# Reviewing an antibody Fv against a helix-turn-helix target

The starting design was an antibody Fv placed against a helix-turn-helix protein from the Terrabacteria group, possibly one domain of a longer chain. All structures and changes in binding were computed, and none was checked by measurement.

Target: MLFGDYIRELRKARELTQDQLSNLTGIKKPYISRLENNHDNPPSEELLIRLAEALEVETYELILKAGKVPEDFKNLIIYDPEVYTFLVKKIKQSK

Starting design: VH: EVQLQQSGAELVKPGASVKLSCKASGYTLINDYSHWVKQRPGRGLEWIGRINTNNGKTKYNLKFKSKATLTVDKPSSTAYMQLSSLTSEDSAVYYCARPFGLFLDSFAYWGQGTTLTVSS VL: QAVVTQESALTTSPGETVTLTCRSSTGAISKVLGANWVQEKPRHLFTGLIGGSNNRIPGVPARFSGSLIGNKAALTITGAQTEDEAIYFCALDLKNLNVFGGGTKLTVL

The predicted pose of the binder on its target:
């Protein structure tokens, strides 16, 4: 399922029109339409945060589904040696 | 691991109010929810509502909208449910539950339940 | 009013495959929301098993799997064990309500 299809199906499951989703998120309806039709790259993290709240999906999950890594995760990897070491260990174990 | 610790059993009289608590420990998520569920013997489970523990936004089952009020104290990671105008129909076990957060789930982790008895 | 229907009881044996079903009265189940499956063991011990269409909650044994077709969700236990004897609830998000089924009592003999 492409990301736009996922967003469209979530919006429908929440019984929201594109106008209603636009009002909840502050994202313009033409952008929501392009997003749902997979015409553009996935939104920025800022917009994904707004979408996650309105569509009642966990924020980190939506960012990851968009093919992006949350800024919080990047910061943990860069600045916490225990996180970095754990991830490297898991990558080595999977090869 | 997420752990949910609920407040102890309550014995109350009809017409009173009660406030039940659910304290979460473990990690927190940005868009995080606490769900409340009612269980009566032979009547299964009823979803009461949920609260976003980070911004306090609520959604209620219409059946419970005048009965239950959900709040959260973010510093203590504690969600609350107040039940008002109690009747014998409110005697039940009440649970809090929360999602894992990666699967659009709602009910991955559960508290131990709080028994409420409404008796005259 | 939406109703979610489950078998009231099922019996299986250790090592057998058993499928529990969960049916919506109001039409198709959302492909993205799917169903939540929850296990109740004695003394009100509730644990989540499955979220979405087929995502095991961390720590849930691999013998548990979910599936979703139309207005039906299913929980399959491949190689049932005696400790799987429990009550199993499904929950569906229908019209922005979480609606629980009546629960299936699974007996493993």
């Amino acid at each position: 399922m492409l990301f736009g299809d996922y967003i469209r199906e979530l919006r429908k499951a929440r019984e929201l029109t594109q106008d209603q989703l636009s009002n909840l998120t502050g994202i313009k309806k033409p952008y929501i339409s392009r997003l749902e039709n997979n015409h553009d790259n996935p939104p920025s993290e800022e917009l994904l945060i707004r979408l996650a709240e309105a569509l009642e999906v966990e924020t980190y999950e939506l960012i990851l589904k968009a093919g992006k890594v949350p800024e919080d995760f990047k910061n943990l990897i860069i600045y916490d040696p225990e996180v970095y070491t754990f991830l490297v260990k898991k990558i080595k174990q999977s090869k | 691991e997420v752990q949910l610790q609920q407040s102890g059993a309550e014995l109350v009289k009809p017409g009173a109010s009660v406030k039940l608590s659910c304290k979460a420990s473990g990690y927190t998520l940005i868009n995080d929810y606490s769900h409340w569920v009612k269980q009566r013997p032979g009547r299964g489970l009823e979803w009461i509502g949920r609260i976003n523990t980070n911004n306090g936004k609520t959604k209620y089952n219409l059946k419970f909208k005048s009965k239950a009020t959900l709040t959260v104290d973010k510093p203590s990671s504690t969600a609350y449910m107040q039940l008002s105008s109690l009747t014998s129909e409110d005697s039940a076990v009440y649970y809090c539950a929360r999602p894992f957060g990666l699967f659009l789930d709602s009910f991955a982790y559960w508290g131990q339940g709080t028994t409420l008895t409404v008796s005259s | 009013q939406a109703v979610v229907t489950q078998e009231s009881a099922l019996t299986t044996s250790p090592g057998e495959t058993v499928t529990l079903t969960c049916r919506s009265s109001t039409g198709a189940i959302s492909k993205v929301l799917g169903a939540n499956w929850v296990q109740e063991k004695p003394r009100h011990l509730f644990t989540g098993l499955i979220g979405g269409s087929n995502n095991r909650i961390p720590g849930v044994p691999a013998r548990f799997s979910g599936s979703l077709i139309g207005n039906k969700a299913a929980l399959t236990i491949t190689g049932a064990q005696t400790e799987d004897e429990a009550i199993y609830f499904c929950a569906l998000d229908l019209k922005n309500l979480n609606v629980f089924g009546g629960g299936t009592k699974l007996t493993v003999l």

Residues are numbered sequentially along each chain, with the antibody's labelled heavy or light.

The heavy chain faced an acidic stretch of the target. Heavy Arg50 and Lys59 formed salt bridges with target Glu56, and heavy Lys57 with target Glu53. In CDR-H3, heavy Leu102 lay against target Glu61, while heavy Leu104 reached target Tyr6, Leu10 and Val57. The light chain covered the target's first helix, with light Asp93 pairing with target Arg14.

## 1. Heavy Y33I + G101A and light S30A

Heavy Tyr33 rested on target Glu56, heavy Gly101 grazed target Glu58 and Glu61, and light Ser30 brushed target Ala13. The variant was far less likely to bind, by the model, and had no reliable pose. Losing the ring or crowding the glycine's place could have been responsible.

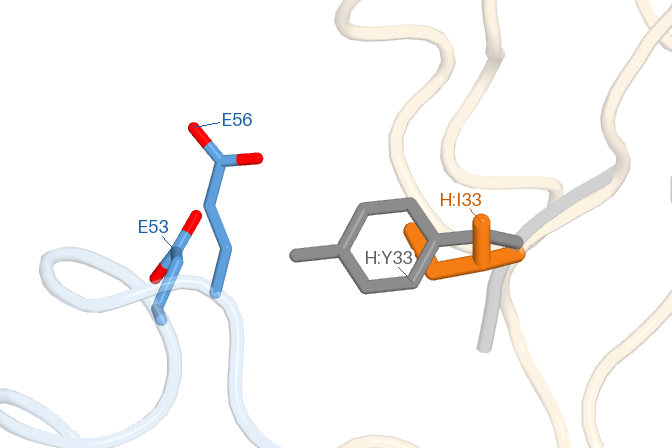
Heavy Y33I is overlaid on the earlier pose near target Glu53 and Glu56, with the old side chain gray, the new one orange and target residues blue. Here and below, any dashes link polar atoms that lie close in one sampled model; only those that persist from model to model count as bonds in the text.

## 2. Heavy K59N + G101N + L102D

Heavy Lys59 paired with target Glu56, heavy Gly101 skirted target Glu58 and Glu61, and heavy Leu102 leaned on Glu61. The predicted effect was strongly negative, and no convincing complex emerged. Removing a positive charge and adding a negative one probably suited this acidic surface poorly, although the glycine also changed.

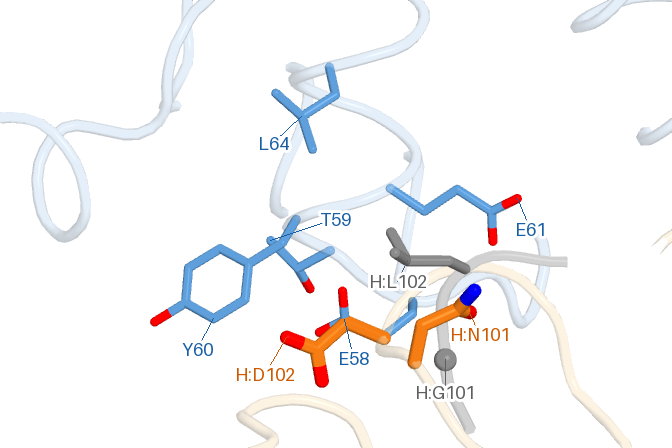
Heavy L102D and G101N are overlaid on the earlier pose beside target Glu58, Tyr60 and Glu61.

## 3. Heavy L29R and light L33Y

Heavy Leu29 touched target Glu58, and light Leu33 covered target Ala13 and Arg14. Predicted binding was essentially unchanged, and neither edit was kept.

Heavy Arg29 met Glu58 without a salt bridge. Light Tyr33 added contact with target Leu10 and a hydrogen bond to Arg14, but heavy Leu104 left target Tyr6 and Leu10. Gains and losses may have cancelled.

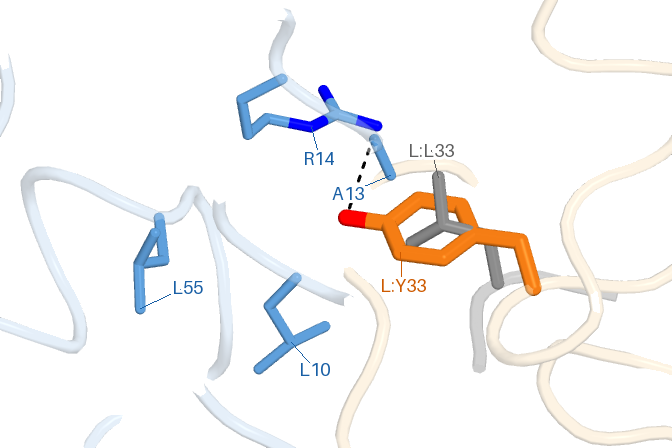
Light L33Y is shown with target Leu10, Ala13, Arg14 and Leu55.

## 4. Heavy N31D + G101S and light L33V

Heavy Asn31 hydrogen-bonded to the backbone of target Ala52 and Val57. Heavy Gly101 sat at the edge of target Glu58 and Glu61, and light Leu33 lay over target Ala13 and Arg14. These edits were predicted to destabilize the complex severely, leaving its pose uncertain. Aspartate cannot donate hydrogen bonds as asparagine does, but this was also another failed variant lacking Gly101.

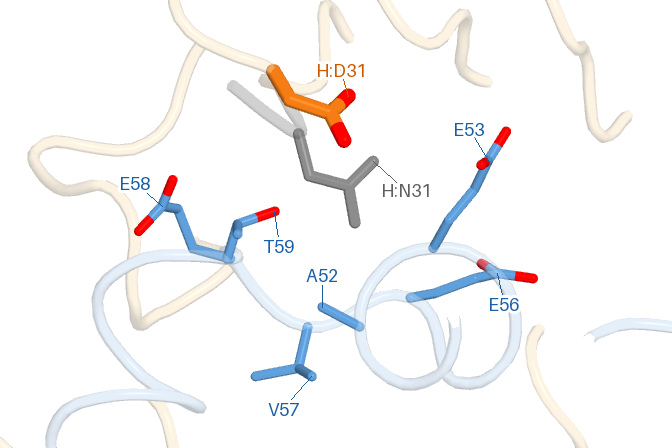
Heavy N31D is overlaid on the earlier pose near target Ala52, Glu53 and Val57.

## 5. Heavy Y33H and light S30I + N96Q

Heavy Tyr33 contacted target Glu56, light Ser30 hardly reached target Ala13, and light Asn96 hydrogen-bonded to the backbone of target Arg14. The predicted effect was neutral, so the starting design stayed.

Heavy His33 held the Glu56 contact, suggesting that another aromatic ring could serve. Light Ile30 settled against Ala13, and light Gln96 kept the hydrogen bond while reaching target Glu15.

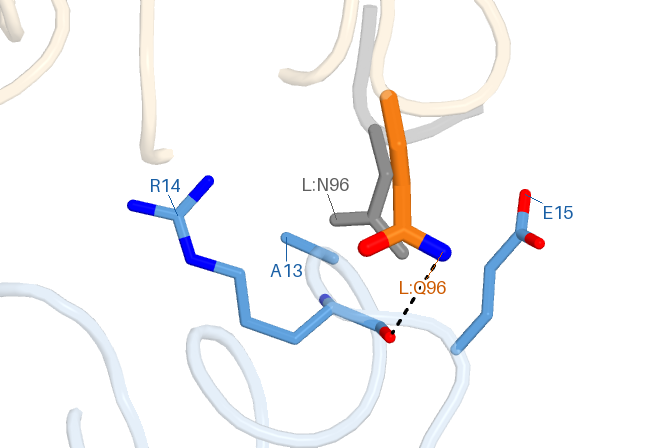
Light N96Q is shown beside target Ala13, Arg14 and Glu15.

## 6. Heavy R50S and light S30G

Heavy Arg50 formed a salt bridge with target Glu56, whereas light Ser30 only skimmed target Ala13. Predicted binding was much weaker, with no dependable pose. The lost salt bridge was the likelier cause, since serine has neither arginine's reach nor its charge.

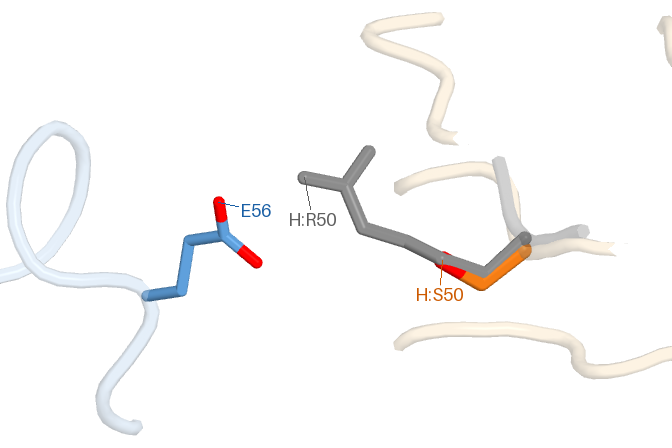
Heavy R50S is overlaid on the earlier pose next to target Glu56.

## 7. Heavy Y33N and light S30I

Heavy Tyr33 lay against target Glu56, and light Ser30 was on the fringe of target Ala13. The variant was predicted to bind more weakly and could not be placed with confidence. Light S30I had been tolerated in step 5, which pointed toward the missing ring at heavy position 33.

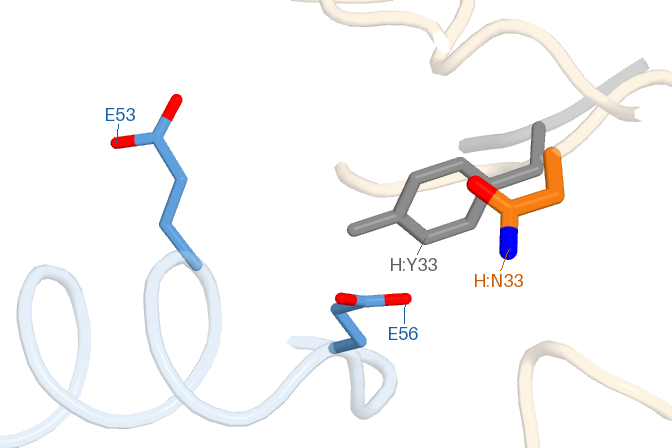
Heavy Y33N is shown near target Glu53 and Glu56.

## 8. Heavy R50K + L104I

Heavy Arg50 paired with target Glu56. Heavy Leu104 touched target Tyr6, Leu10 and Val57, and its backbone bonded to target Glu61. By the model, the variant was about as likely to bind as the starting design, which was retained.

Heavy Lys50 preserved the salt bridge, though it approached the like charge of target Arg14. Heavy Ile104 lay along target Glu56, Val57 and Glu58, and heavy Asp105 paired with Arg14. Together with step 6, this suggested that charge mattered at heavy position 50.

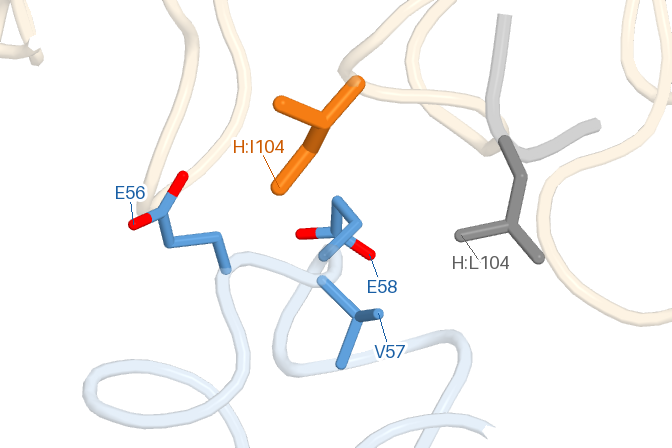
Heavy L104I is shown by target Glu56, Val57 and Glu58, with the old binder overlaid on the new pose.

## 9. Heavy L29S + L102F

Heavy Leu29 rested against target Glu58, and heavy Leu102 against target Glu61. The pair was predicted to stabilize the complex greatly, and this became the best design so far.

Heavy Phe102 nestled among target Tyr6, Leu10, Val57, Glu61, Leu62 and Lys65, with backbone hydrogen bonds to Glu58 and Glu61. Heavy Phe103 moved onto Leu10 and Val57 as heavy Leu104 left Tyr6 and Leu10. The broad ring at 102 probably filled a largely hydrophobic pocket between helices. Heavy Ser29 also gained a hydrogen bond to Glu58, so the credit could not be divided.

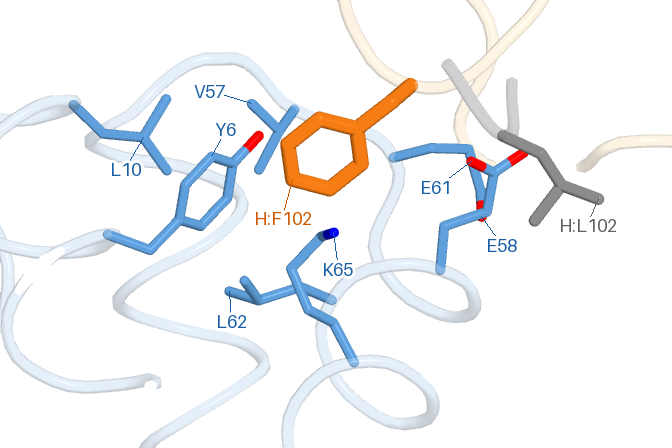
Heavy L102F is shown among target Tyr6, Leu10, Val57, Glu61, Leu62 and Lys65.

## 10. Heavy I30T and light V32L + D93Y

Heavy Ile30 now only grazed target Tyr60. Light Val32 touched target Glu9 and Ala13, and light Asp93 formed a salt bridge with target Arg14. Predicted binding was stronger, and all three edits were carried forward.

Heavy Thr30 met Tyr60 and hydrogen-bonded to target Glu58, while light Leu32 extended to target Leu10. Light Tyr93 lay against Arg14, as aromatic rings often do with arginine. Any of these could have contributed.

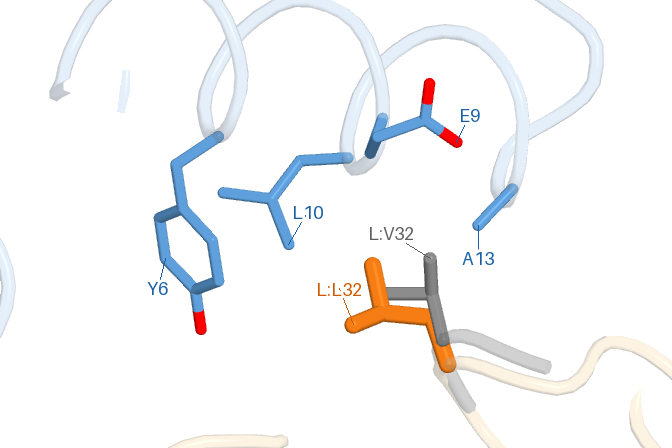
Light V32L is shown beside target Tyr6, Glu9, Leu10 and Ala13.

## 11. Heavy K57I + L104K and light L32F

Heavy Lys57 paired with target Glu53, heavy Leu104 ran along target Glu56 to Glu58, and light Leu32 covered target Glu9, Leu10 and Ala13. The predicted effect was negative relative to the best design so far.

Heavy Ile57 made no lasting contact, and light Phe32 touched only Glu9. Heavy Lys104 gained a salt bridge with Glu58, apparently too little to offset the losses.

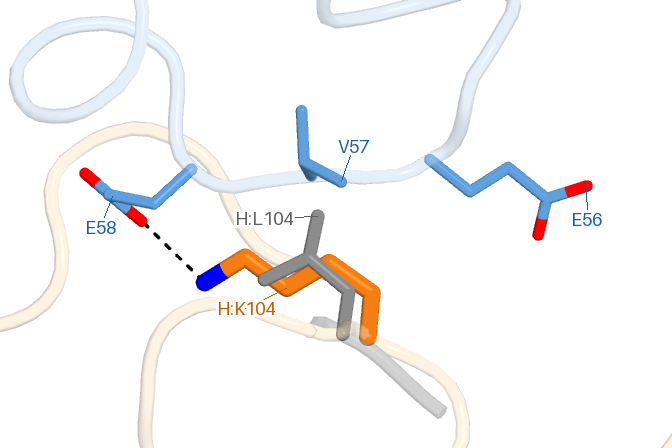
Heavy L104K is shown with target Glu56, Val57 and Glu58.

## 12. Heavy F102L and light Y93E

Heavy Phe102 occupied the pocket around target Tyr6, Leu10 and Val57, and light Tyr93 rested on target Arg14. The variant was predicted to bind far more weakly, and its pose was unresolved. Both rings were gone, probably costing packing at each site, though their shares could not be separated.

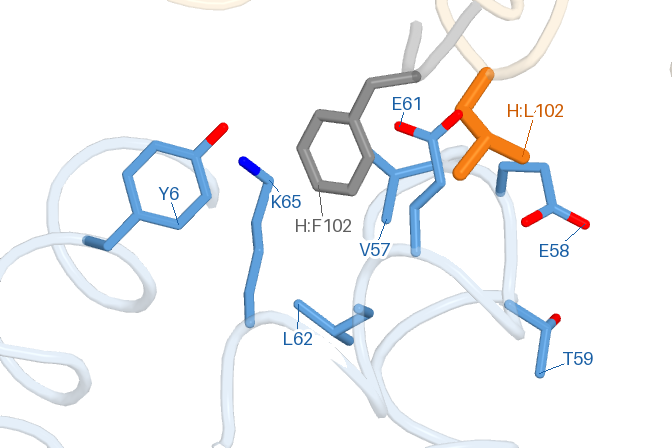
Heavy F102L is overlaid on the earlier pose near target Tyr6, Val57, Glu61, Leu62 and Lys65.

## 13. Heavy N55L + F102I

Heavy Asn55 hydrogen-bonded to target Glu53, and heavy Phe102 spanned the pocket from target Tyr6 to Lys65. The edits were predicted to destabilize the complex and were dropped.

Heavy Leu55 touched Glu53 but could not hydrogen-bond to it. Heavy Ile102 kept target Tyr6, Val57 and Glu61 but missed Leu10, Leu62 and Lys65, consistent with a pocket that prefers a larger side chain.

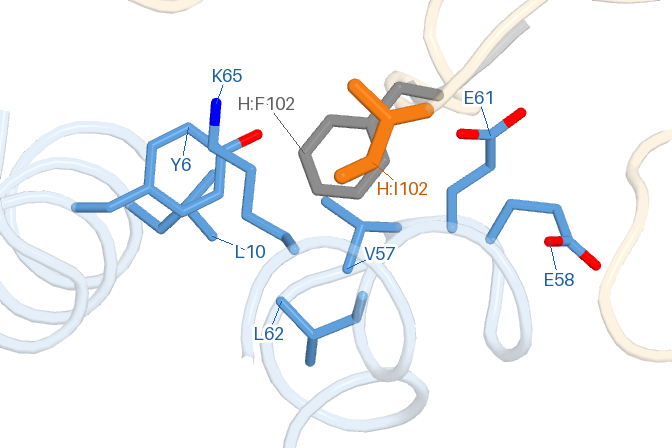
Heavy F102I is shown among target Tyr6, Leu10, Val57, Glu61, Leu62 and Lys65.

## 14. Heavy G101P + F103Y + L104F

Heavy Gly101 bordered target Glu58 and Glu61, heavy Phe103 covered target Leu10 and Val57, and heavy Leu104 made a backbone hydrogen bond with target Glu56. Predicted binding was much weaker.

The pose shifted. Heavy Pro101 scarcely reached Glu61, heavy Tyr103 lost steady contact, and heavy Phe104 held only Val57. Heavy Thr30 and Asn55 lost their hydrogen bonds too. Proline's rigidity or the bulkier neighbours may have distorted the loop.

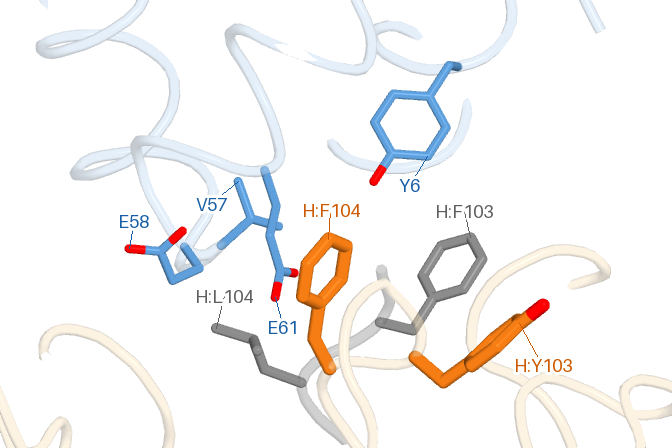
Heavy L104F and F103Y are shown near target Tyr6, Val57, Glu58 and Glu61, with the old binder overlaid on the new pose.

## 15. Light L32V + L97Q + N98K

Light Leu32 touched target Glu9, Leu10 and Ala13, while light Leu97 and Asn98 had no persistent target contact. The variant was more likely to bind, by the model, and replaced the best design so far.

Light Val32 touched only Ala13, and light Gln97 and Lys98 stayed off the target. Heavy Thr30 and Tyr33 lost hydrogen bonds, while heavy Asp105 no longer sat close to the like charge of target Glu56. That relief may have helped, but the contacts did not clearly explain the gain.

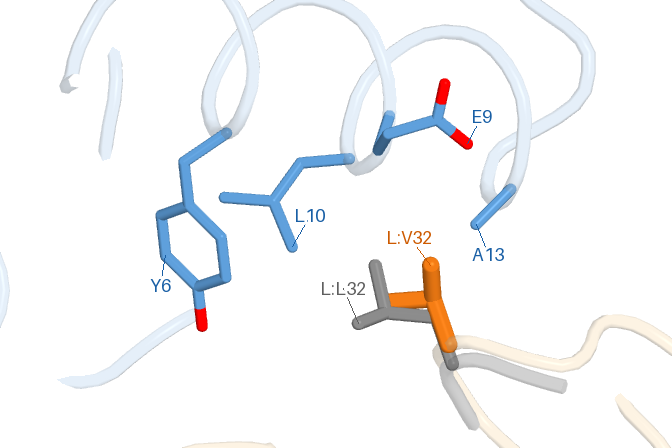
Light L32V is shown beside target Tyr6, Glu9, Leu10 and Ala13.

## 16. Heavy Y33T + N55S and light Y93R

Heavy Tyr33 lay on target Glu56, and heavy Asn55 just reached target Glu53. Light Tyr93 rested on target Arg14 and hydrogen-bonded to Glu56. The predicted effect was negative, and the edits were discarded.

Heavy Thr33 lost contact, although heavy Ser55 hydrogen-bonded to Glu53. Light Arg93 formed a salt bridge with Glu56 but sat near Arg14. That repulsion and the missing heavy-chain ring plausibly outweighed the new bonds.

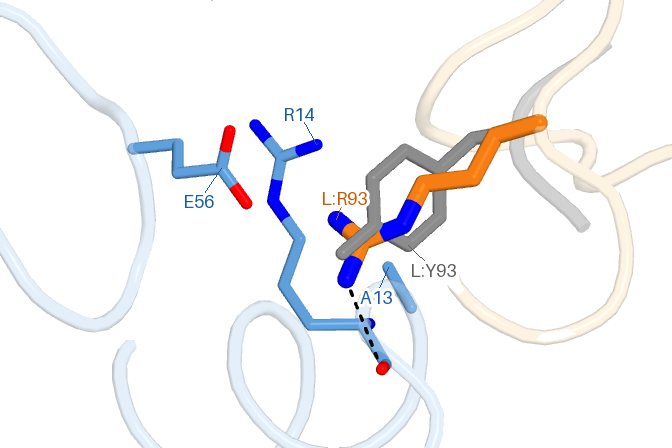
Light Y93R is shown with target Ala13, Arg14 and Glu56.

## What this target wants from a binder

The best design overall came from step 15 and carried heavy L29S + I30T + L102F and light D93Y + L97Q + N98K. It was predicted to bind far more tightly than the starting design, with a confidently modelled interface.

Final design: VH: EVQLQQSGAELVKPGASVKLSCKASGYTSTNDYSHWVKQRPGRGLEWIGRINTNNGKTKYNLKFKSKATLTVDKPSSTAYMQLSSLTSEDSAVYYCARPFGFFLDSFAYWGQGTTLTVSS VL: QAVVTQESALTTSPGETVTLTCRSSTGAISKVLGANWVQEKPRHLFTGLIGGSNNRIPGVPARFSGSLIGNKAALTITGAQTEDEAIYFCALYLKNQKVFGGGTKLTVL

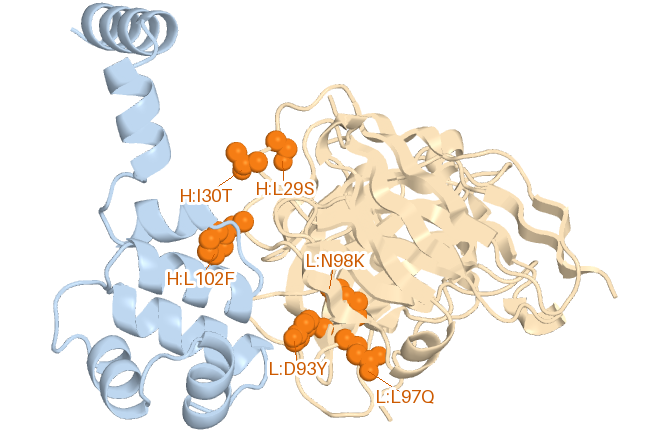
The final complex is shown with the target pale blue, the binder pale orange and side chains that differ from the start as orange spheres.

The predictions favored a large aromatic side chain at heavy 102, filling the pocket lined by target Tyr6, Leu10, Val57 and Leu62. Heavy Phe103 and Leu104 packed alongside, and the loop's backbone bonded to target Glu56 and Glu58. Around Glu56, they favored positive charges at heavy 50 and 59 and a ring at heavy 33, either tyrosine or histidine.

At the edges, the preferred design had small polar residues at heavy 29 and 30, heavy Lys57 against target Glu53, and light Val32 and Leu33 over target Ala13. Target Arg14 was met by light Tyr93 and heavy Asp105.

The predictions argued against smaller side chains at heavy 102, non-aromatic ones at heavy 33, acidic substitutions facing the target's glutamates, and arginine at light 93. Every variant that replaced heavy Gly101 also fared much worse in the model. Because edits always came in groups, these preferences remain inferences.